Reshaping an antibody Fv against a Streptomyces DUF6415 protein

An arginine stands out from a largely helical site, where two backbone groups of the antibody's light chain meet it with hydrogen bonds. It belongs to the target, a DUF6415 family natural product biosynthesis protein from Streptomyces. All structures and binding effects here are model predictions, not experimental findings.

Target sequence: MTKQSIPSSQPYAVDLTTISHTVNQALELRLSLPEREWTDRTTLKLRGHLATLIGDDIWSIETPQSRALIKEAHALLRDAAQPTEATPPGFAYDYMRSLALATRTTVAVYRLRQVNRDKKSRAAEGER

Starting Fv: VH: EVQLVESGGGLVQPDGSLRLSCAVSGYSIDDIAGLNWIRQTPGKGLEWVASVDRGDIKNYNPSVKGRITISRDGSKNTFYLQMNSLRAEDTAVYYCAKPDDRLGFPDFDVWGQGTLVTVSS VL: DIQLTQSPSSLSASVGDRVTITCRASKSVSYLGAHFSNWYQQKPGRAPKLLIYAASNLESGVPSRFSGSGSGTHFTLTISSLQPEDFATYYCQQSLELPYTFGQGTKVEIK

The two are predicted to dock like this:
Amino acid sequence: MTKQSIPSSQPYAVDLTTISHTVNQALELRLSLPEREWTDRTTLKLRGHLATLIGDDIWSIETPQSRALIKEAHALLRDAAQPTEATPPGFAYDYMRSLALATRTTVAVYRLRQVNRDKKSRAAEGER
Amino acid sequence: EVQLVESGGGLVQPDGSLRLSCAVSGYSIDDIAGLNWIRQTPGKGLEWVASVDRGDIKNYNPSVKGRITISRDGSKNTFYLQMNSLRAEDTAVYYCAKPDDRLGFPDFDVWGQGTLVTVSS
Amino acid sequence: DIQLTQSPSSLSASVGDRVTITCRASKSVSYLGAHFSNWYQQKPGRAPKLLIYAASNLESGVPSRFSGSGSGTHFTLTISSLQPEDFATYYCQQSLELPYTFGQGTKVEIK
Repeated sequence: MTKQSIPSSQPYAVDLTTISHTVNQALELRLSLPEREWTDRTTLKLRGHLATLIGDDIWSIETPQSRALIKEAHALLRDAAQPTEATPPGFAYDYMRSLALATRTTVAVYRLRQVNRDKKSRAAEGER
Repeated sequence: EVQLVESGGGLVQPDGSLRLSCAVSGYSIDDIAGLNWIRQTPGKGLEWVASVDRGDIKNYNPSVKGRITISRDGSKNTFYLQMNSLRAEDTAVYYCAKPDDRLGFPDFDVWGQGTLVTVSS
Repeated sequence: DIQLTQSPSSLSASVGDRVTITCRASKSVSYLGAHFSNWYQQKPGRAPKLLIYAASNLESGVPSRFSGSGSGTHFTLTISSLQPEDFATYYCQQSLELPYTFGQGTKVEIK
């Protein structure tokens, strides 16, 4: 059984395993808020992950779905959206989780695009 | 090929304990995205029970939290589900299942054959 | 928790029939155009088998007569021409948020 793989022709391999791990940490079911310092550090990781993902050339072919996804990702990454020292811990945690959900969604769409690109390449080679 | 084989099911009395195993072959458990336990009750559907990822992040269905612990042993290439304080509603076939290694959400693409746990008086 | 309700709970059909099964979620399982909905087939005494992931993507090795569609709170699994090996129970599943949940199942039986 074959799942998506990173195409061998990409100049950079996006490390989806590391990104997914950070997402899983952020989205863990919790009864209480984590330490603010941990939330802020995880937010920094997720911001870096999301920026890396949306900067990939796989998005150069736009669809309505990818346009909406990229737009939301940019909105989340703006300096004005980022928590500050004045931001209450609950809101900082909510921002981290919003980033995590957006990052997870971006990974999912990224993978689906890789699969579809591979199918089109194989179909073009096999068509008469 | 990843293959998963559950074991450790059987008959147990209420308030008893049981440990299920999910032996993994074809890959090191350090190289897959994680492992999920899903159970199926007779005449009912499927229920997600617990998960652990590569980084040892663990999640539990609220219905079982506090009674069930998921773990792993890399030297045996095996995941475990420790079940304590067992109740009649825990009677089910228990599956282990692997999420897609590269997606950010679980589509369970490989399953074991299941192991039956029966809790009876 | 996101509840998933399948329709119908069971159906009888003949070989060659077109079969459609629906799954309704209590809240959207779509986010930014991604659909966190999967479909599984289960035969008696066997584990579920993934058929469709992300609403409409056919798993490798699954026959092309299977297809999925939908978004938001409504998803469908279609078998375009039912074969003898397709008599099974079908489940939808959401993976948008924990706890992950499954529909109650749809049993497809031979007429």

Numbering runs sequentially along each chain. Binder residues are marked VH or VL, and unmarked residues are the target's. The arginine is R104, held by VL S95 and VL L96. Around it, CDR-L1 lies over L69, E72, L101 and T105, CDR-H3 meets A108 and R111, and CDR-H2 covers the stretch from T17 to L29. Each candidate is compared with the parent sequence, the best design so far.

The first candidate is VH K58→N / VL Y31→V. The lysine only grazes E28, while the tyrosine rests on L101 and T105. Against the parent sequence, predicted binding is worse. The asparagine stays peripheral, the valine keeps T105 but loses L101, and VL F36 slips off T105. Valine may be too short to span this patch.

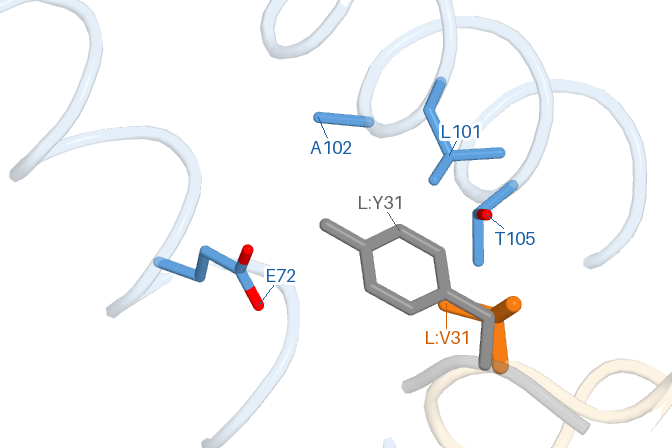
VL Y31→V near E72, L101, A102 and T105, with the old side chain gray, the new one orange and target residues blue. Only one of the repeated predictions is pictured each time, with dashes for its possible hydrogen bonds; the description keeps to bonds found in a majority of the models.

Next comes VH F105→L / VL Y53→K / VL N57→L / VL L98→R. In order, the old residues lie against A108, cover L112, brush L112 and N116, and rest on L29. This variant is predicted to bind far more loosely. No reliable pose emerges, so the cause is uncertain, though placing charges against two target leucines plausibly costs hydrophobic contact.

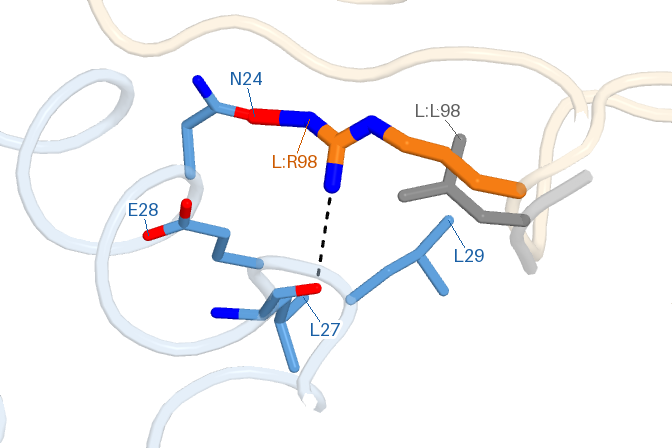
VL L98→R with N24, L27, E28 and L29.

VL A34→V / VL F36→W changes CDR-L1, where the alanine skims T105 and V109 and the phenylalanine leans on R104 and T105. The modelled hold on the target tightens, and this becomes the parent sequence. Valine now presses on T105, and tryptophan keeps both of the old ring's partners. The added nonpolar bulk probably fills the space along the helix better.

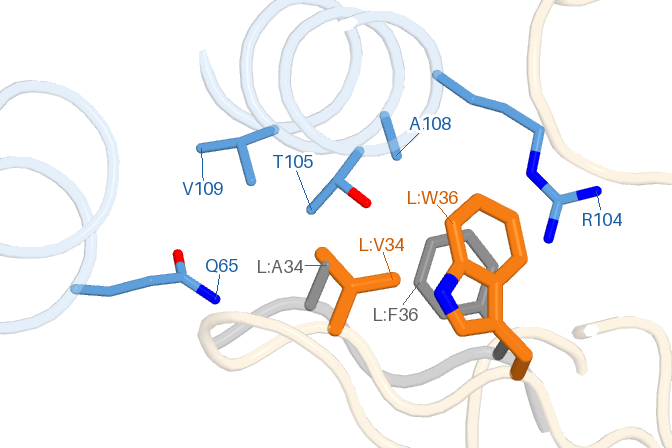
VL F36→W / VL A34→V beside R104, T105, A108 and V109.

In VH R102→Y / VL L32→Y / VL N57→M / VL L96→S, the arginine has a backbone hydrogen bond with R111, VL L32 contacts E72, the asparagine grazes L112, and the VL L96 backbone binds R104. Think of this set as a large downgrade to predicted binding. The model finds no dependable pose, leaving no contacts to explain the loss.

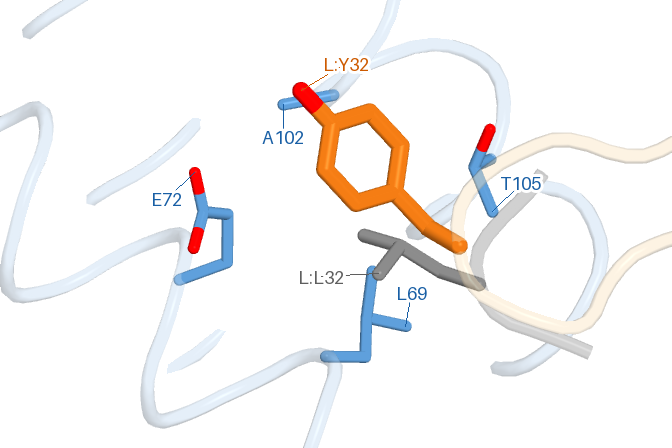
VL L32→Y with L69, E72, A102 and T105.

VH G104→E / VL L32→M replaces a glycine that hardly reaches R104 and the leucine lying on E72. The computed interface becomes much stronger, and both mutations enter the parent sequence. The glutamate lies along R111 and forms a salt bridge with it, while the flexible methionine settles among L69, E72, A73 and A102. CDR-H2 also closes on N24, and VH R102 reaches V115. Charge pairing and fuller packing may both contribute.

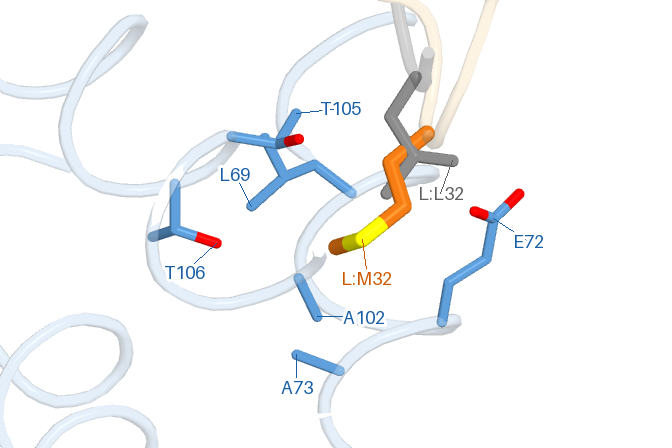
VL L32→M among L69, E72, A73, A102 and T105.

VH L103→D / VL V34→E removes a leucine that covers R111, L112 and V115, and the valine on T105. Predicted binding is judged far worse. The pose shifts: the glutamate keeps T105 and hydrogen-bonds to Q65, but the aspartate scarcely meets R111. The new polar contact apparently cannot repay the lost nonpolar packing.

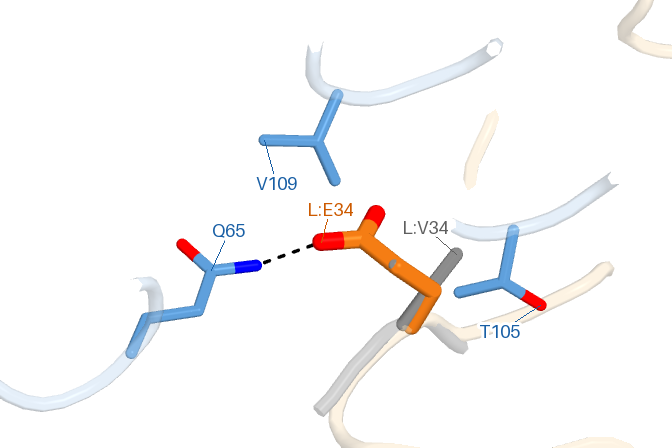
VL V34→E with Q65, T105 and V109.

VH R102→M / VH F105→I alters CDR-H3. The arginine touches V115, bonds through backbone with R111 and sits near the like-charged R122, while the phenylalanine covers A108 and L112. This pair is expected to bind much more loosely. Methionine only brushes K3 and R111, and isoleucine makes no lasting contact. Lost packing likely outweighs any relief of charge repulsion.

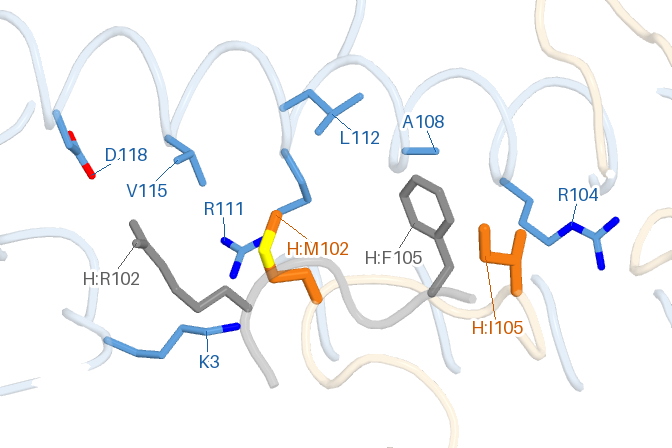
VH R102→M / VH F105→I near A108, R111, L112 and V115.

With VH R54→N / VH L103→W, the outgoing arginine touches and hydrogen-bonds to T17, and the leucine spans R111, L112 and V115. The predicted hold loosens sharply. Asparagine loses T17, and tryptophan lies on A108 and L112, while VH R102 leaves V115 and VL M32 leaves A73. The short asparagine, the bulky indole or both could be responsible.

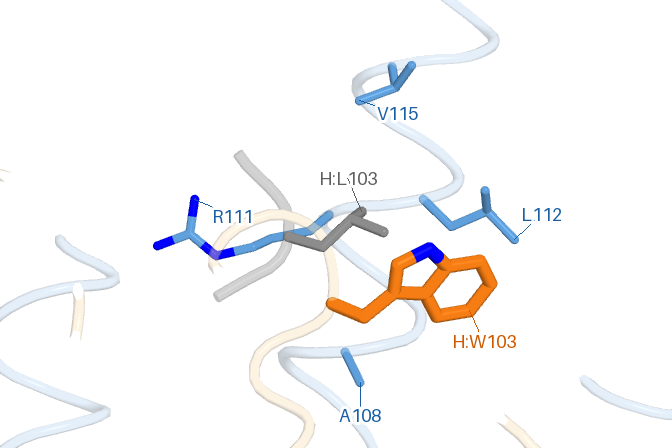
VH L103→W with A108, R111, L112 and V115.

VH F105→L / VH D107→Y exchanges the ring on A108 and L112 and an aspartate at the fringe of R104. The computed result is a major downgrade to binding. Leucine keeps only A108, tyrosine finds no stable partner, and VL L96 loses L101. Phenylalanine's reach toward L112 may be what is missing.

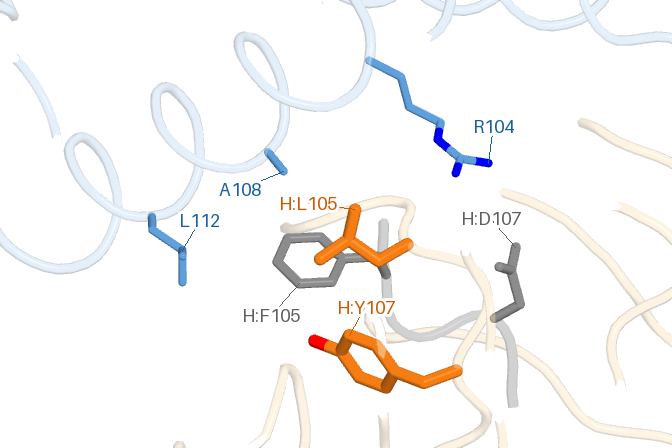
VH F105→L / VH D107→Y near R104, A108 and L112.

Consider VL Y31→K / VL S95→F / VL L96→H / VL Y100→F. VL Y31 rests on L101 and A102, VL S95 and VL L96 hold R104 by their backbones, the leucine also touches L101, and VL Y100 grazes R104. The modelled interface becomes far weaker. Lysine keeps the ring's partners and adds a salt bridge to E72, and the backbone bonds survive. However, histidine loses L101 and CDR-H3 withdraws from V115, suggesting that disturbed packing outweighs the new ion pair.

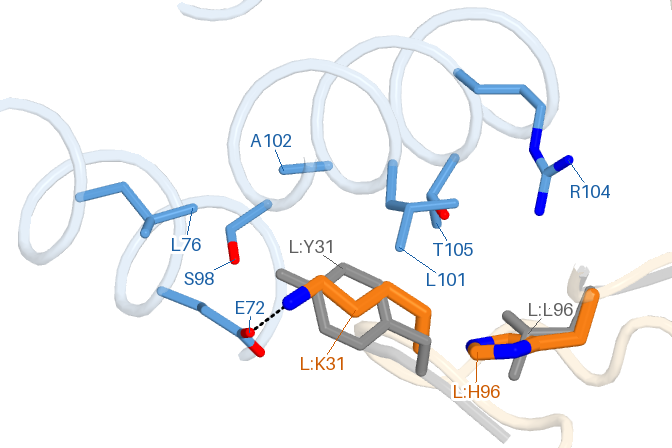
VL Y31→K / VL L96→H with E72, L101, A102 and R104.

In VH P106→G / VH D107→A / VL Y31→F / VL S37→L, the tyrosine lies on L101 and A102, the aspartate brushes R104, and the proline and serine have no steady partner. Predicted binding is better, making this the parent sequence. Phenylalanine keeps the same partners, glycine skims R104, and alanine and leucine stay off the target. VH E104 gains a hydrogen bond to S20, while VH R102 and VH L103 ease away from R111. These contacts do not clearly explain the gain, since the S20 bond also appears in poorer candidates.

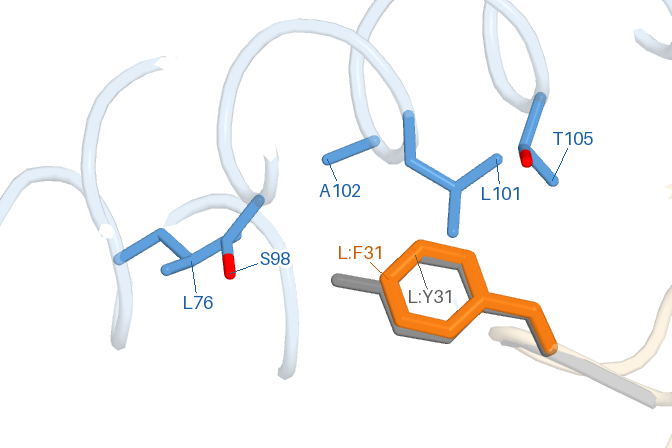
VL Y31→F with S98, L101, A102 and T105.

VH Y60→F / VL F31→L changes a tyrosine at the edge of L29 and the ring on L101 and A102. This variant is predicted to bind about as well as the parent sequence, which stays. VH F60 remains peripheral, and the leucine keeps L101 but not A102. Gains elsewhere, including a VH R102 salt bridge to D118, may compensate. A nonpolar side chain that reaches L101 seems adequate here.

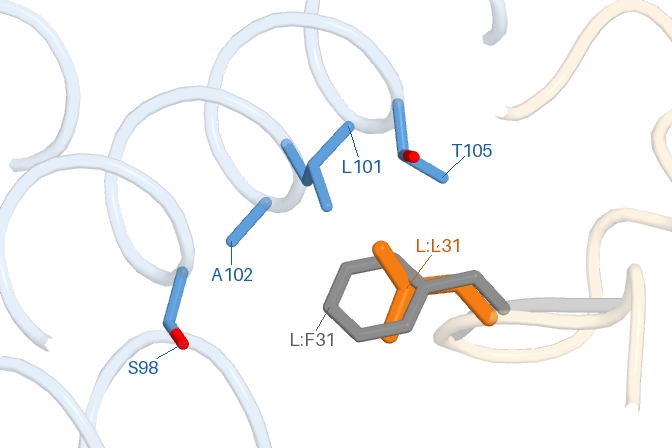
VL F31→L with S98, L101, A102 and T105.

For VH R102→L / VH G106→R / VL N57→S / VL S95→G, the first three residues make only glancing contact, with R111 and V115, R104, and L112 respectively, and the serine's backbone binds R104. The expected hold loosens greatly. VH L102 now meets L16, S20 and R111, VL S57 is out of contact, and VL G95 keeps the backbone bond. VH R106 hydrogen-bonds to N24 but sits close to R104, so repulsion and a rearranged CDR-H3 are plausible causes.

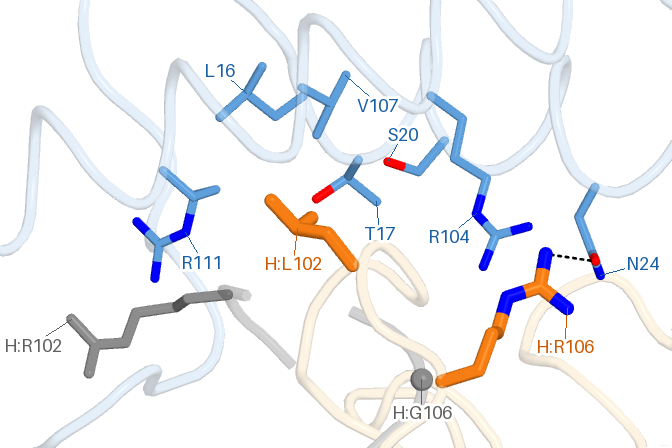
VH R102→L / VH G106→R, with the old binder laid onto the new pose, near L16, S20, N24, R104 and R111.

VH L103→R / VL S95→N replaces a leucine now resting on L112 and the serine bonded to R104. Think of it as roughly neutral for predicted binding, so the parent sequence stands. Arginine only grazes A108 and R111, and asparagine preserves the backbone bond. VH E104 trades its S20 bond and R111 salt bridge for packing on V107 and A108, so the loop apparently has another workable arrangement.

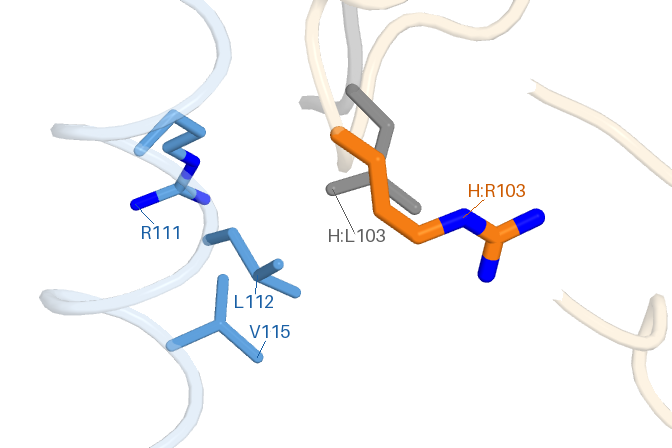
VH L103→R with R111, L112 and V115.

VH Y60→H / VL Y53→N swaps tyrosines that lightly touch L29 and L112 respectively. The computed interface is essentially neither stronger nor weaker, and the parent sequence is kept. Histidine still skims L29, and asparagine loses contact. Both positions probably contribute little in this pose.

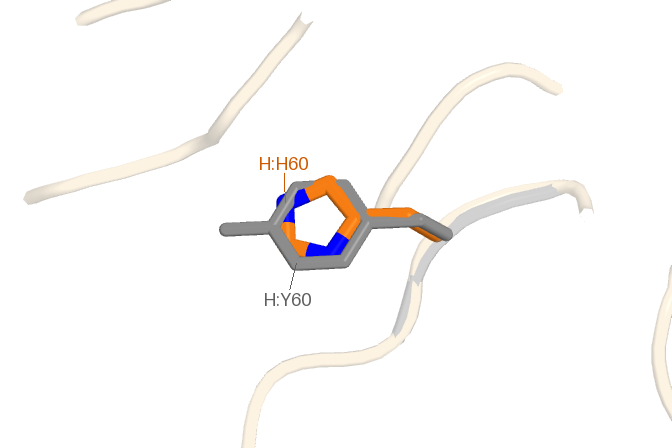
VH Y60→H, with no target residue close enough to be drawn.

In VH Y60→I / VH R102→Q / VH F105→Y / VL W36→R, the first two residues graze L29 and the R111 and V115 patch, the phenylalanine covers A108 and L112, and the tryptophan leans on R104 and T105. Binding is predicted to be far worse. Isoleucine stays peripheral and glutamine has a backbone bond with R111, but VH Y105 and VH L103 both lose L112. VL R36 gives up T105 and puts a positive charge against R104, likely compounding the lost packing.

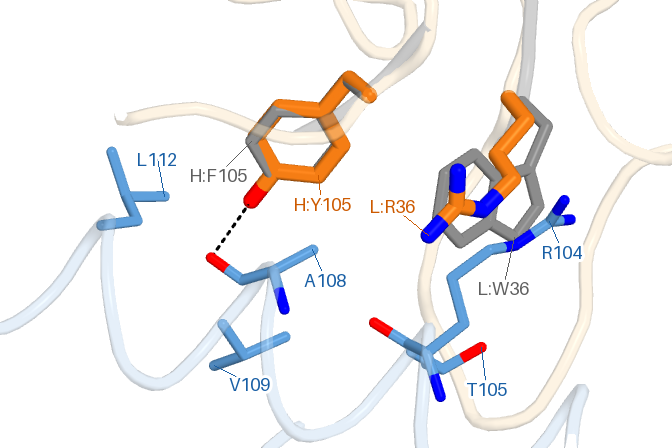
VL W36→R / VH F105→Y with R104, T105, A108 and L112.

VH F105→V / VH G106→D replaces the ring on A108 and L112 and the glycine skimming R104. The pair is predicted to bind more loosely. Aspartate forms a salt bridge with R104, but valine hardly reaches A108, and VH E104 shifts its packing from R111 to V107 and A108. The ion pair seemingly cannot make up for the missing ring.

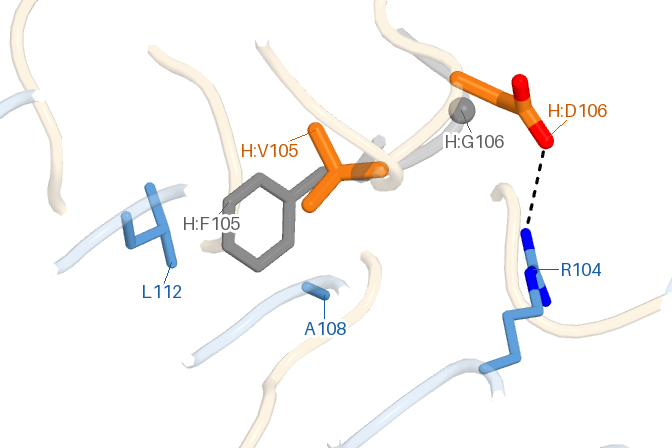
VH F105→V / VH G106→D with R104, A108 and L112.

The best design overall carries VH G104→E / VH P106→G / VH D107→A / VL Y31→F / VL L32→M / VL A34→V / VL F36→W / VL S37→L. It is predicted to bind far better than the start, with a confidently modelled interface.

Final Fv: VH: EVQLVESGGGLVQPDGSLRLSCAVSGYSIDDIAGLNWIRQTPGKGLEWVASVDRGDIKNYNPSVKGRITISRDGSKNTFYLQMNSLRAEDTAVYYCAKPDDRLEFGAFDVWGQGTLVTVSS VL: DIQLTQSPSSLSASVGDRVTITCRASKSVSFMGVHWLNWYQQKPGRAPKLLIYAASNLESGVPSRFSGSGSGTHFTLTISSLQPEDFATYYCQQSLELPYTFGQGTKVEIK

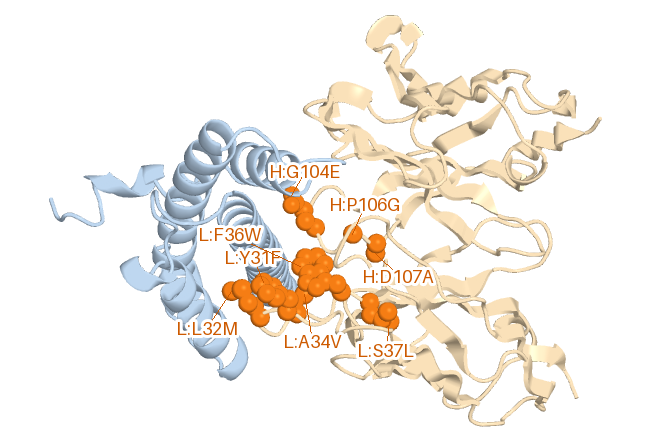
The whole final complex, with the target pale blue, the binder pale orange and side chains that differ from the start as orange spheres.

The predictions favor close nonpolar packing along the helix from L101 to L112, though mutations always come in groups and individual credit remains an inference. In CDR-L1, that means a ring or leucine at VL 31 for L101, methionine at VL 32 among L69, E72, A73 and A102, valine at VL 34 on T105, and tryptophan at VL 36 against R104 and T105. In CDR-H3, they favor glutamate at VH 104 facing R111 and phenylalanine at VH 105 over A108 and L112. The CDR-L3 backbone holds R104, VL L98 covers L29, and VH D53, VH I57 and VH N59 engage the stretch from H21 to L29.

VH 60 and VL 53 appear tolerant in the final pose, whereas every candidate replacing VH F105 or VH R102 has poorer predicted binding. The predictions argue against positive side chains beside R104, aspartate or tryptophan at VH 103, and giving up well-fitted packing for a new salt bridge or hydrogen bond.